Target: gamma-glutamyl cyclotransferase, AIG2-like, from Hyphomicrobiales: MRLYFAFGANMDVAGMSKRCPDAEALGAARLDHHRFAIVHPGFATVIAARGSAVHGVLWRLASRDLAVLDAYENIASGLYGRDERPVRQGMRTLRALTYFVRYPRPGLARPGYLEDCVLPAARHWGLPDPYIRSLEAFLVAPGARSPWREEQPV
Starting binder, a nanobody: QVQLQESGGGLVQAGGSLRLSCAASGNTFGIDAMGWYRQAPGKERELVAGIDSDGLTNYADSVKGRFTISRDNAKNTVYLQMNSLKPEDTAVYYCAVKFLNYDVYDDDNDYWGQGTQVTVSS

Here is the predicted structure of the unmutated complex.
Amino acid sequence: MRLYFAFGANMDVAGMSKRCPDAEALGAARLDHHRFAIVHPGFATVIAARGSAVHGVLWRLASRDLAVLDAYENIASGLYGRDERPVRQGMRTLRALTYFVRYPRPGLARPGYLEDCVLPAARHWGLPDPYIRSLEAFLVAPGARSPWREEQPV
Amino acid sequence: QVQLQESGGGLVQAGGSLRLSCAASGNTFGIDAMGWYRQAPGKERELVAGIDSDGLTNYADSVKGRFTISRDNAKNTVYLQMNSLKPEDTAVYYCAVKFLNYDVYDDDNDYWGQGTQVTVSS
Repeated sequence: MRLYFAFGANMDVAGMSKRCPDAEALGAARLDHHRFAIVHPGFATVIAARGSAVHGVLWRLASRDLAVLDAYENIASGLYGRDERPVRQGMRTLRALTYFVRYPRPGLARPGYLEDCVLPAARHWGLPDPYIRSLEAFLVAPGARSPWREEQPV
Repeated sequence: QVQLQESGGGLVQAGGSLRLSCAASGNTFGIDAMGWYRQAPGKERELVAGIDSDGLTNYADSVKGRFTISRDNAKNTVYLQMNSLKPEDTAVYYCAVKFLNYDVYDDDNDYWGQGTQVTVSS
């Protein structure tokens, strides 16, 4: 059994249940000394940042879920990595798989990524209000465009 | 140094309740998480409950639904409400605090109280 720390789209229960139907949510958690960032081409990563924290959701994975997550996170491309990092729940520290972009470049969030997925999930899990406000700072100004709107027809 | 003052332990009959308190004083700057461990005779110490500065909690499976942790940040005090106590909850309960850690790979900065005995009679 492996633990997995989700800080982006996989905080959303509906989406995670489709990808990994046997995974069990263990609740909100935090990854210290990292900051959240939106990187090209419009999705989230974590970046080492002393004194900052990334909040997210801890999942217990079934044995087959790792291959599914590696494919979803595009590990085979070599542009994304994963390793186990110390993640906190209250006083408890757990080693959890964390996916990240190896060579981050600043980017704009894809339309709907934050507004319709990450932020609603963060609110559902009750992540701290100051953290949620920090995510809102990544919202795209009116008029900015991304080519990914066709993946959300409904 | 941080100083931890525990109170609220004692003897109680099964099914009863106790409320533990732990006040932190002295060098309290940078306290992040507060919580409780316990150790029964002949057993390893286990984490019972914790709560961080953002209110995020954890509980041991054996106490979920029966124990509630809370904190008063203004008083640097953590509380453990223990309801529906069972003889297997008998242990020395240790208050613990965890300071903010600026090293990503150093994850054990706990400071411990002296412990308070909780005894649950059948």

Every structure described here was predicted, and every binding outcome was computed from how those predicted interfaces scored; nothing was measured. Residues are numbered sequentially along each chain. "The template" means the best design so far, and each variant was built from it and compared with it.

### Variant 1: Tyr102Asp and Val104Pro

Both edits fell in CDR3. In the template, binder Tyr102 made a backbone hydrogen bond to target His33 and packed against His33, Arg50 and Gly51. Val104 also rested on His33.

Binding of the nanobody after Tyr102Asp and Val104Pro was predicted to be better than that of the template, so both edits were carried forward. Asp102 now formed a salt bridge with target Arg50, and Pro104 packed against Pro86. The attraction between opposite charges at Arg50 probably helped, though the two edits were never separated.

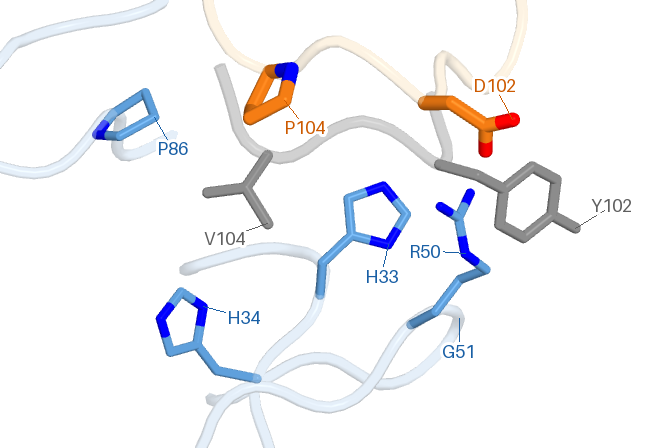
Close-up of Tyr102Asp and Val104Pro with target residues His33, Arg50 and Pro86; the old side chains are gray, the new ones orange and the target's residues blue. Only one of the repeated predictions is pictured each time, with dashes for its possible hydrogen bonds; the text counts only contacts that most of the models share.

### Variant 2: Leu56Phe and Asn58Asp

These CDR2 residues sat over one stretch of the target. Binder Leu56 packed on Ala28 and Ala29. Asn58 packed on Gln89 and Arg92, and its side chain hydrogen-bonded to the backbone of Met91.

The pair was evaluated for its effect on binding, and the computed call was strongly unfavorable; the template was kept. Phe56 reached Ala28, Gly126, Leu127 and Pro128, while Asp58 gained a salt bridge with Arg92. However, the bond to Met91 was gone, as was the Asp102 salt bridge with Arg50. Losing those polar contacts may have outweighed the new ones.

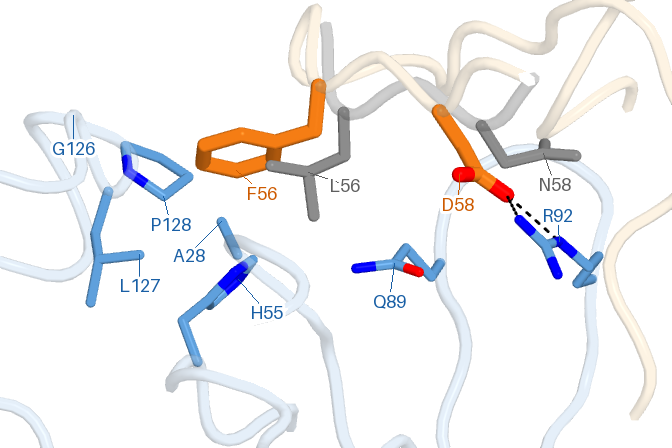
Close-up of Leu56Phe and Asn58Asp with target residues Ala28, Gln89, Arg92 and Pro128.

### Variant 3: Ala33Ile and Gly35Ser

Binder Ala33, in CDR1, packed on target Met91. Gly35, nearby in sequence, made only slight contact with the same methionine.

Introduced into the binder, the two edits gave an affinity predicted to be severely compromised, and neither was kept. The model could not place either new side chain reliably, so no new contacts can be described. Both replacements were larger than the originals, and crowding near Met91 is a plausible cause.

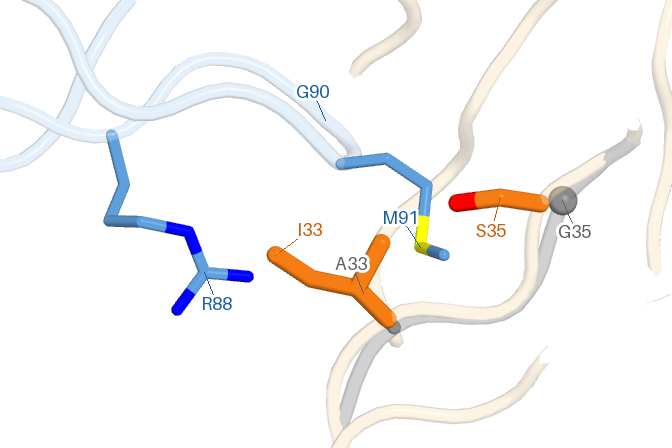
Close-up of Ala33Ile and Gly35Ser, laid onto the earlier design's pose, with target residues Arg88, Gly90 and Met91.

### Variant 4: Lys98Arg and Leu100Glu

In CDR3, the side chain of binder Lys98 hydrogen-bonded to the backbone of target Met91, despite sitting near the like charge of Arg88. Leu100 only grazed Arg30.

Substitution set Lys98Arg, Leu100Glu; predicted standing against the template: about level. The template was left unchanged. Arg98 kept the bond to Met91, added one to the backbone of Gly90, and packed on Arg88 and Met91, but it lay close to the positive charges of Arg30 and Arg88. Glu100 found no steady partner, and binder Asp32 lost its salt bridge with Arg88. The extra contacts were perhaps offset by repulsion between like charges.

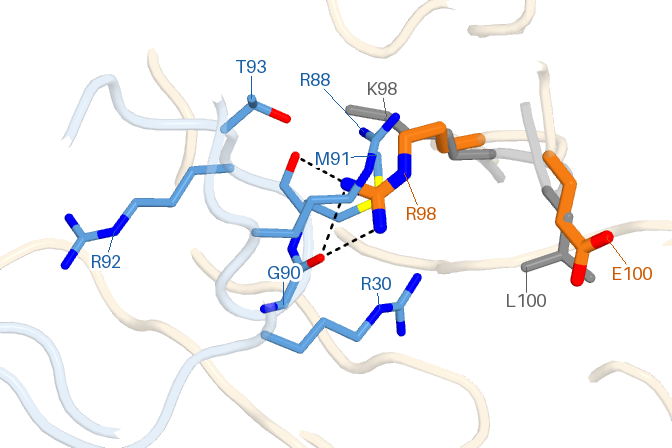
Close-up of Lys98Arg and Leu100Glu with target residues Arg30, Arg88, Gly90 and Met91.

### Variant 5: Tyr105Phe and Asp107Asn

Binder Tyr105 packed on target Pro86 and Arg95, and Asp107 hydrogen-bonded to Thr93. Both belong to CDR3.

Binding of the nanobody after these edits was predicted to be worse than that of the template, which was retained. Phe105 still covered Pro86 and Arg95 and also touched Thr93, but Asn107 had no lasting contact. With the aromatic packing preserved, the lost hydrogen bond to Thr93 is the likelier explanation.

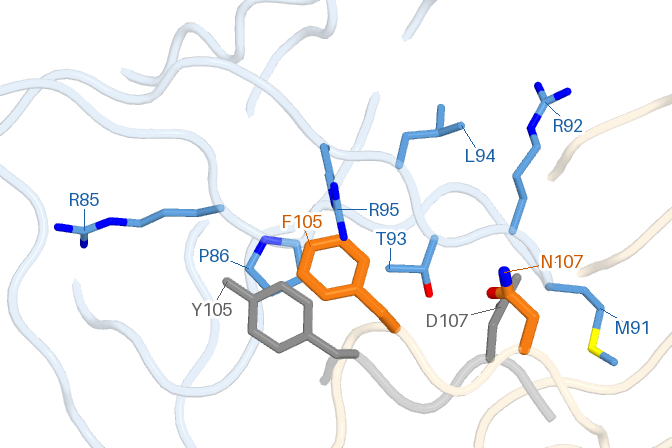
Close-up of Tyr105Phe and Asp107Asn with target residues Pro86, Thr93 and Arg95.

### Variant 6: Asp52Val and Asn109Tyr

Binder Asp52, in CDR2, formed a salt bridge with target Arg30. Asn109, in CDR3, touched Met91 only lightly.

The pair was evaluated for its effect on binding, and the computed call was strongly unfavorable; the template stood. Neither new residue had a dependable position in the model. Valine carries no charge and cannot replace the salt bridge with Arg30, which probably contributed.

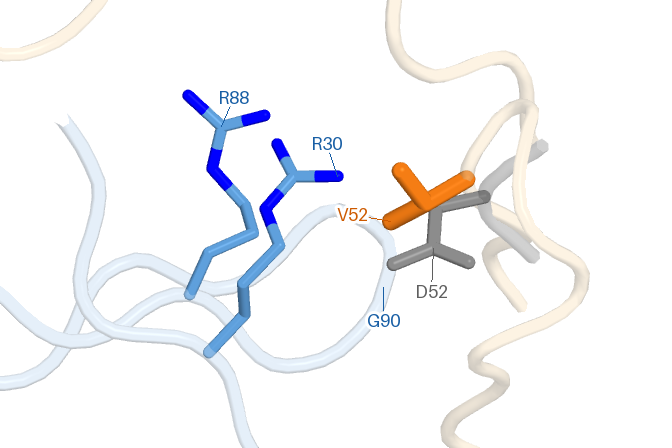
Close-up of Asp52Val with target residues Arg30, Arg88 and Gly90.

### Variant 7: Asn58Arg and Tyr105Asp

Binder Asn58 packed on target Gln89 and Arg92 and held the Met91 backbone through its side chain. Tyr105 packed on Pro86 and Arg95.

Introduced into the binder, the edits gave an affinity predicted to be severely compromised, and they were dropped. The placement of both new residues was too uncertain to read contacts from. At position 58, both replacements tried, Asp and Arg, gave up asparagine's small, neutral amide, which may be what suits this spot.

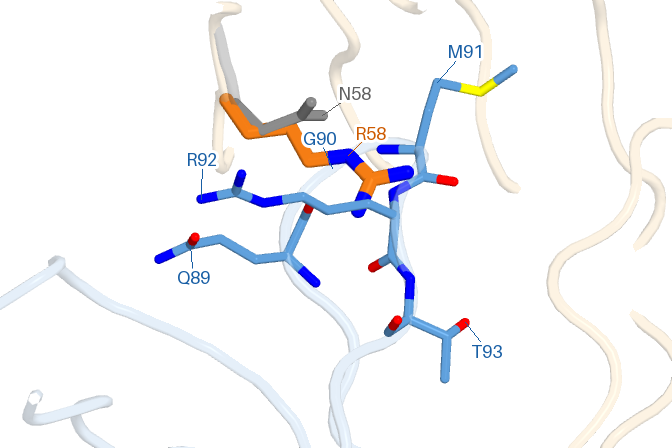
Close-up of Asn58Arg, laid onto the earlier design's pose, with target residues Gln89, Met91 and Arg92.

### Variant 8: Asp32Gly and Ala96Val

Binder Asp32, in CDR1, bridged two target arginines, Arg30 and Arg88. Ala96, in CDR3, brushed Met91.

Substitution set Asp32Gly, Ala96Val; predicted standing against the template: far below it. The template carried on unaltered. Gly32 had no steady contact. Val96 now packed on Met91, and binder Leu56 picked up contact with Arg30. These small gains probably could not make up for the missing negative charge at position 32.

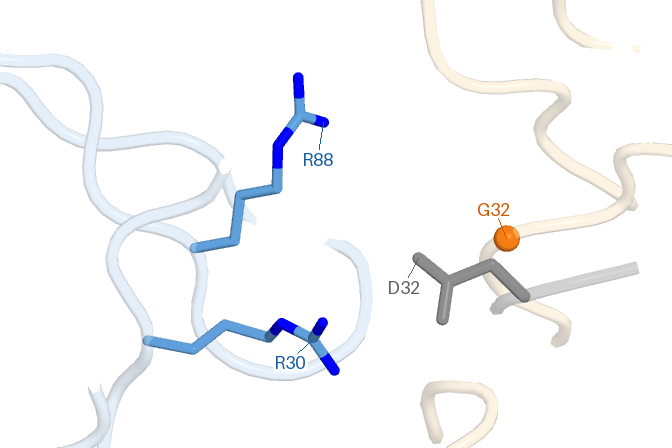
Close-up of Asp32Gly with target residues Arg30 and Arg88.

### Variant 9: Ala96Asp and Val97Met

These neighboring CDR3 residues each made only slight contact with target Met91.

Binding of the nanobody after these edits was predicted to be far worse than that of the template, so neither was adopted. The model gave no trustworthy position for Asp96 or Met97. A charged group beside the largely nonpolar Met91 is a poor match, but the original contacts were too slight to explain so large a drop.

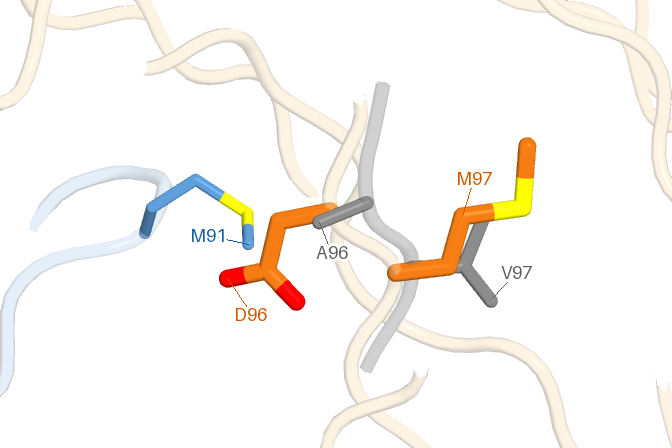
Close-up of Ala96Asp and Val97Met with target residue Met91.

### Variant 10: Ala33Arg and Gly50Phe

Binder Ala33 packed on target Met91, and Gly50, in CDR2, lightly touched Gly90 and Met91.

The pair was evaluated for its effect on binding, and the computed call was strongly unfavorable; the template was not changed. Neither Arg33 nor Phe50 settled into a reliable position. Both were much bulkier than what they replaced, so crowding is again the simplest inference.

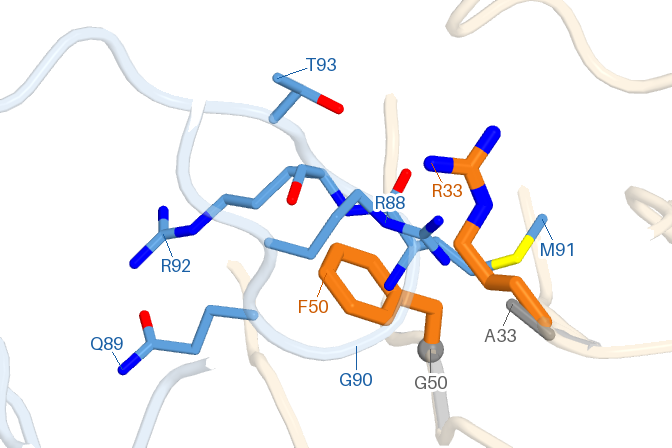
Close-up of Ala33Arg and Gly50Phe, laid onto the earlier design's pose, with target residues Gly90 and Met91.

### Variant 11: Lys98Leu and Asp107Glu

Binder Lys98 held the backbone of target Met91 through its side chain, and Asp107 hydrogen-bonded to Thr93.

Introduced into the binder, the edits gave an affinity predicted to be severely compromised, and the template remained in place. No contacts could be assigned with confidence to Leu98 or Glu107. Leucine's side chain cannot form hydrogen bonds, so the link to Met91 would have been lost.

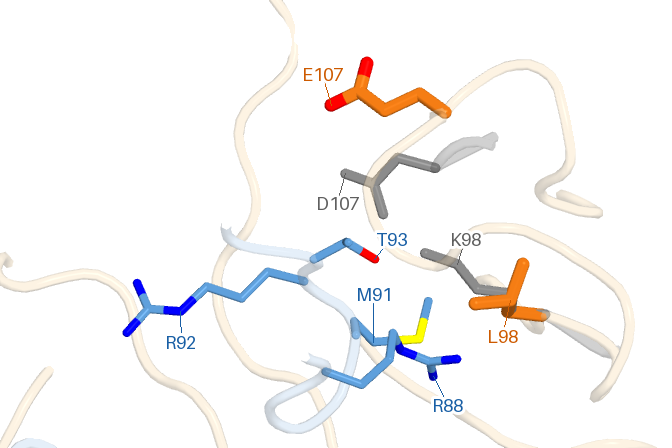
Close-up of Lys98Leu and Asp107Glu, laid onto the earlier design's pose, with target residues Arg88, Met91 and Thr93.

### Variant 12: Gly50Ser and Lys98Asp

Binder Gly50 lightly touched target Gly90 and Met91. Lys98 was bonded to the Met91 backbone and lay near Arg88.

Substitution set Gly50Ser, Lys98Asp; predicted standing against the template: far below it. Neither edit was carried forward. The model left both new side chains without a clear position. A negative charge near Arg88 might seem attractive, but aspartate is much shorter than lysine and may not have reached the Met91 backbone.

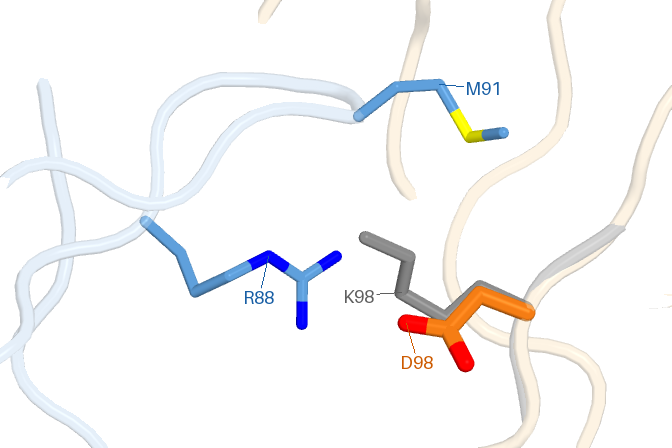
Close-up of Lys98Asp, laid onto the earlier design's pose, with target residues Arg88 and Met91.

### Variant 13: Asp32Tyr and Tyr59Phe

Binder Asp32 formed salt bridges with target Arg30 and Arg88. Tyr59, in CDR2, barely met Arg92.

Binding of the nanobody after these edits was predicted to be worse than that of the template, which was kept. Tyr32 hydrogen-bonded to the target's Arg30 and Asp32 and packed on both, as well as on Arg88. Phe59 made the same faint contact as before. Neutral tyrosine probably could not replace aspartate's charge attraction to the arginines.

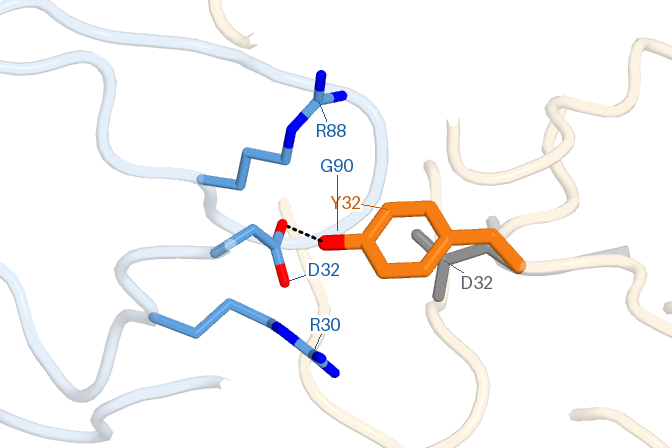
Close-up of Asp32Tyr with target residues Arg30, Asp32 and Arg88.

### Variant 14: Asp54Asn and Tyr105Ile

Binder Asp54, in CDR2, packed on target Pro128. Tyr105 packed on Pro86 and Arg95.

The pair was evaluated for its effect on binding, and the computed call was strongly unfavorable; the template was unchanged. Asn54 still packed on Pro128, but Ile105 had no steady contact. The loss of the aromatic ring at 105 is a likely factor, although the loss of charge at 54 cannot be excluded.

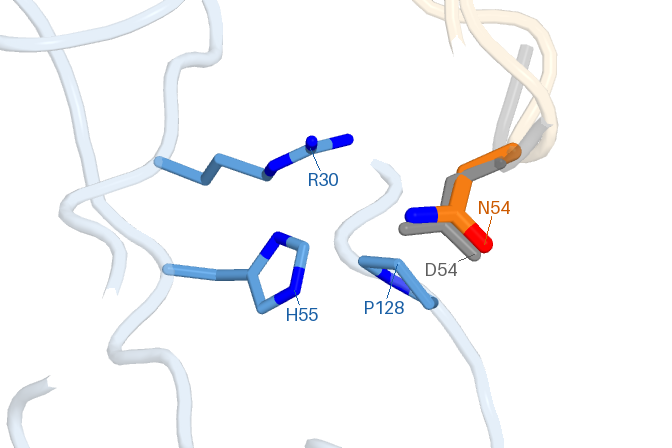
Close-up of Asp54Asn with target residues Arg30, His55 and Pro128.

### Variant 15: Ser53Arg and Leu56Ile

Both edits were in CDR2. Binder Ser53 had no steady contact with the target, and Leu56 packed on Ala28 and Ala29.

Introduced into the binder, the edits gave an affinity predicted to be improved, and both joined the template. Ile56 now packed on target Gln89, while Arg53 lay near the like charge of Arg30. These contacts do not explain the gain, and the edits were not tested apart.

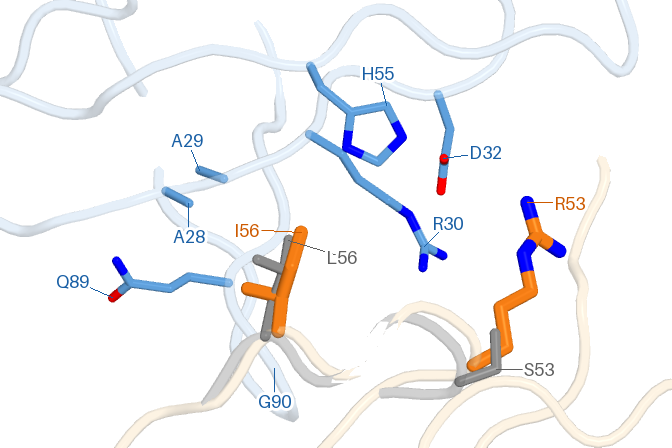
Close-up of Ser53Arg and Leu56Ile with target residues Ala28, Ala29, Arg30 and Gln89.

### Variant 16: Lys98Arg and Asn101Asp

In the updated template, binder Lys98 packed on target Met91 and hydrogen-bonded to its backbone. Asn101, in CDR3, made a backbone hydrogen bond to His33.

Substitution set Lys98Arg, Asn101Asp; predicted standing against the template: about level. The template was not altered. Arg98 kept its hold on Met91, bonded to the Gly90 backbone and packed on Arg88, again close to the like charges of Arg30 and Arg88. Asp101 lost the contact with His33. Gains at 98 may have balanced that loss.

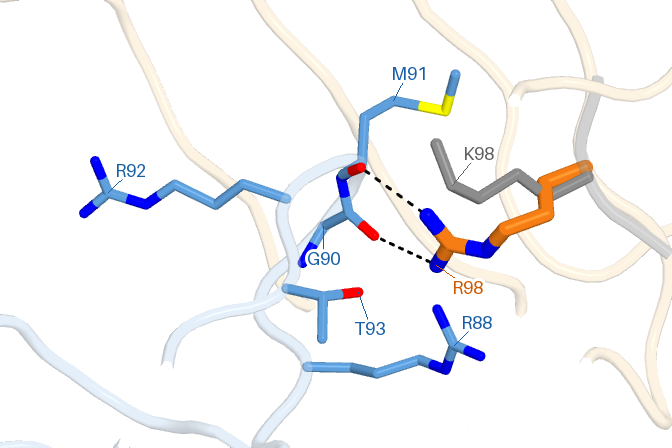
Close-up of Lys98Arg with target residues Arg88, Gly90 and Met91.

### Variant 17: Lys98Arg and Asp106Tyr

Binder Lys98 again held target Met91, and Asp106, in CDR3, only skimmed Arg88.

Binding of the nanobody after these edits was predicted to be on par with that of the template, which was retained. Arg98 preserved the packing and hydrogen bond at Met91, while Tyr106 had no steady contact. Binder Leu47 gained packing on Arg92, but Asp102 lost its salt bridge with Arg50, and Pro104 and Tyr105 lost their contact with Pro86. The contacts do not explain why the prediction held level.

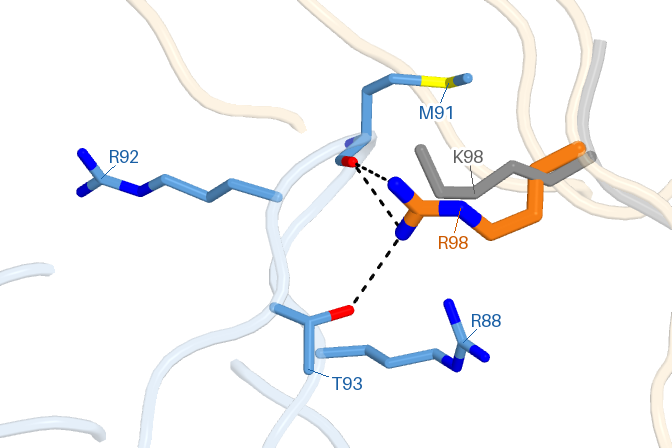
Close-up of Lys98Arg with target residues Arg88, Met91 and Arg92.

### The best design

The overall best was the template after variant 15, carrying Tyr102Asp, Val104Pro, Ser53Arg and Leu56Ile. Its binding was predicted to be far better than that of the starting nanobody.

Final binder: QVQLQESGGGLVQAGGSLRLSCAASGNTFGIDAMGWYRQAPGKERELVAGIDRDGITNYADSVKGRFTISRDNAKNTVYLQMNSLKPEDTAVYYCAVKFLNDDPYDDDNDYWGQGTQVTVSS

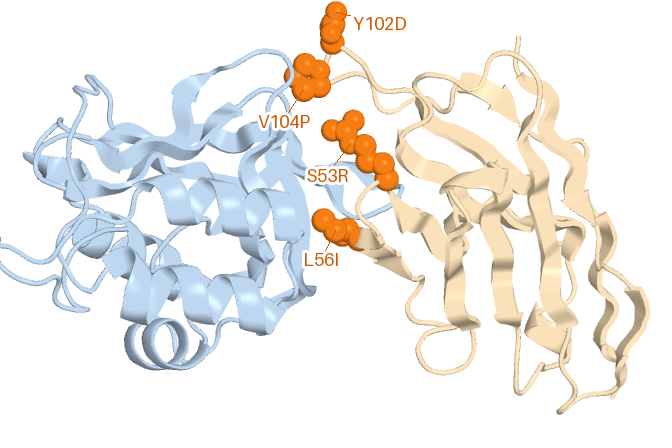
The whole final complex, with the target in pale blue, the binder in pale orange and the side chains that differ from the start shown as orange spheres.

### What this target wants from a binder

The predictions favor negative charge facing the target's arginines. Binder Asp32 and Asp52 paired with Arg30, and Asp102 paired with Arg50. Every set that replaced Asp32 or Asp52 fared worse, though always alongside a second edit.

Around target Met91, they favor small residues at binder positions 33 and 50, where every larger replacement came in a set that fell far behind. Position 98 seems to need a long side chain that can hydrogen-bond to the Met91 backbone: sets with arginine held level, while those with leucine or aspartate dropped sharply. Asn58 is best left alone, since neither charged replacement was tolerated in the pairs tested.

At the edge near Pro86 and Arg95, an aromatic residue at position 105 looks preferable; the set with phenylalanine lost less than those with aspartate or isoleucine. Asp107, which bonds to Thr93, is also worth keeping, though it was never changed alone.

Isoleucine at 56 and arginine at 53 came with a gain that the contacts do not explain, so they are weaker guides. The main things to avoid are bulk against Met91, loss of the aspartates that face arginines, and the assumption that one new salt bridge will pay for several lost contacts.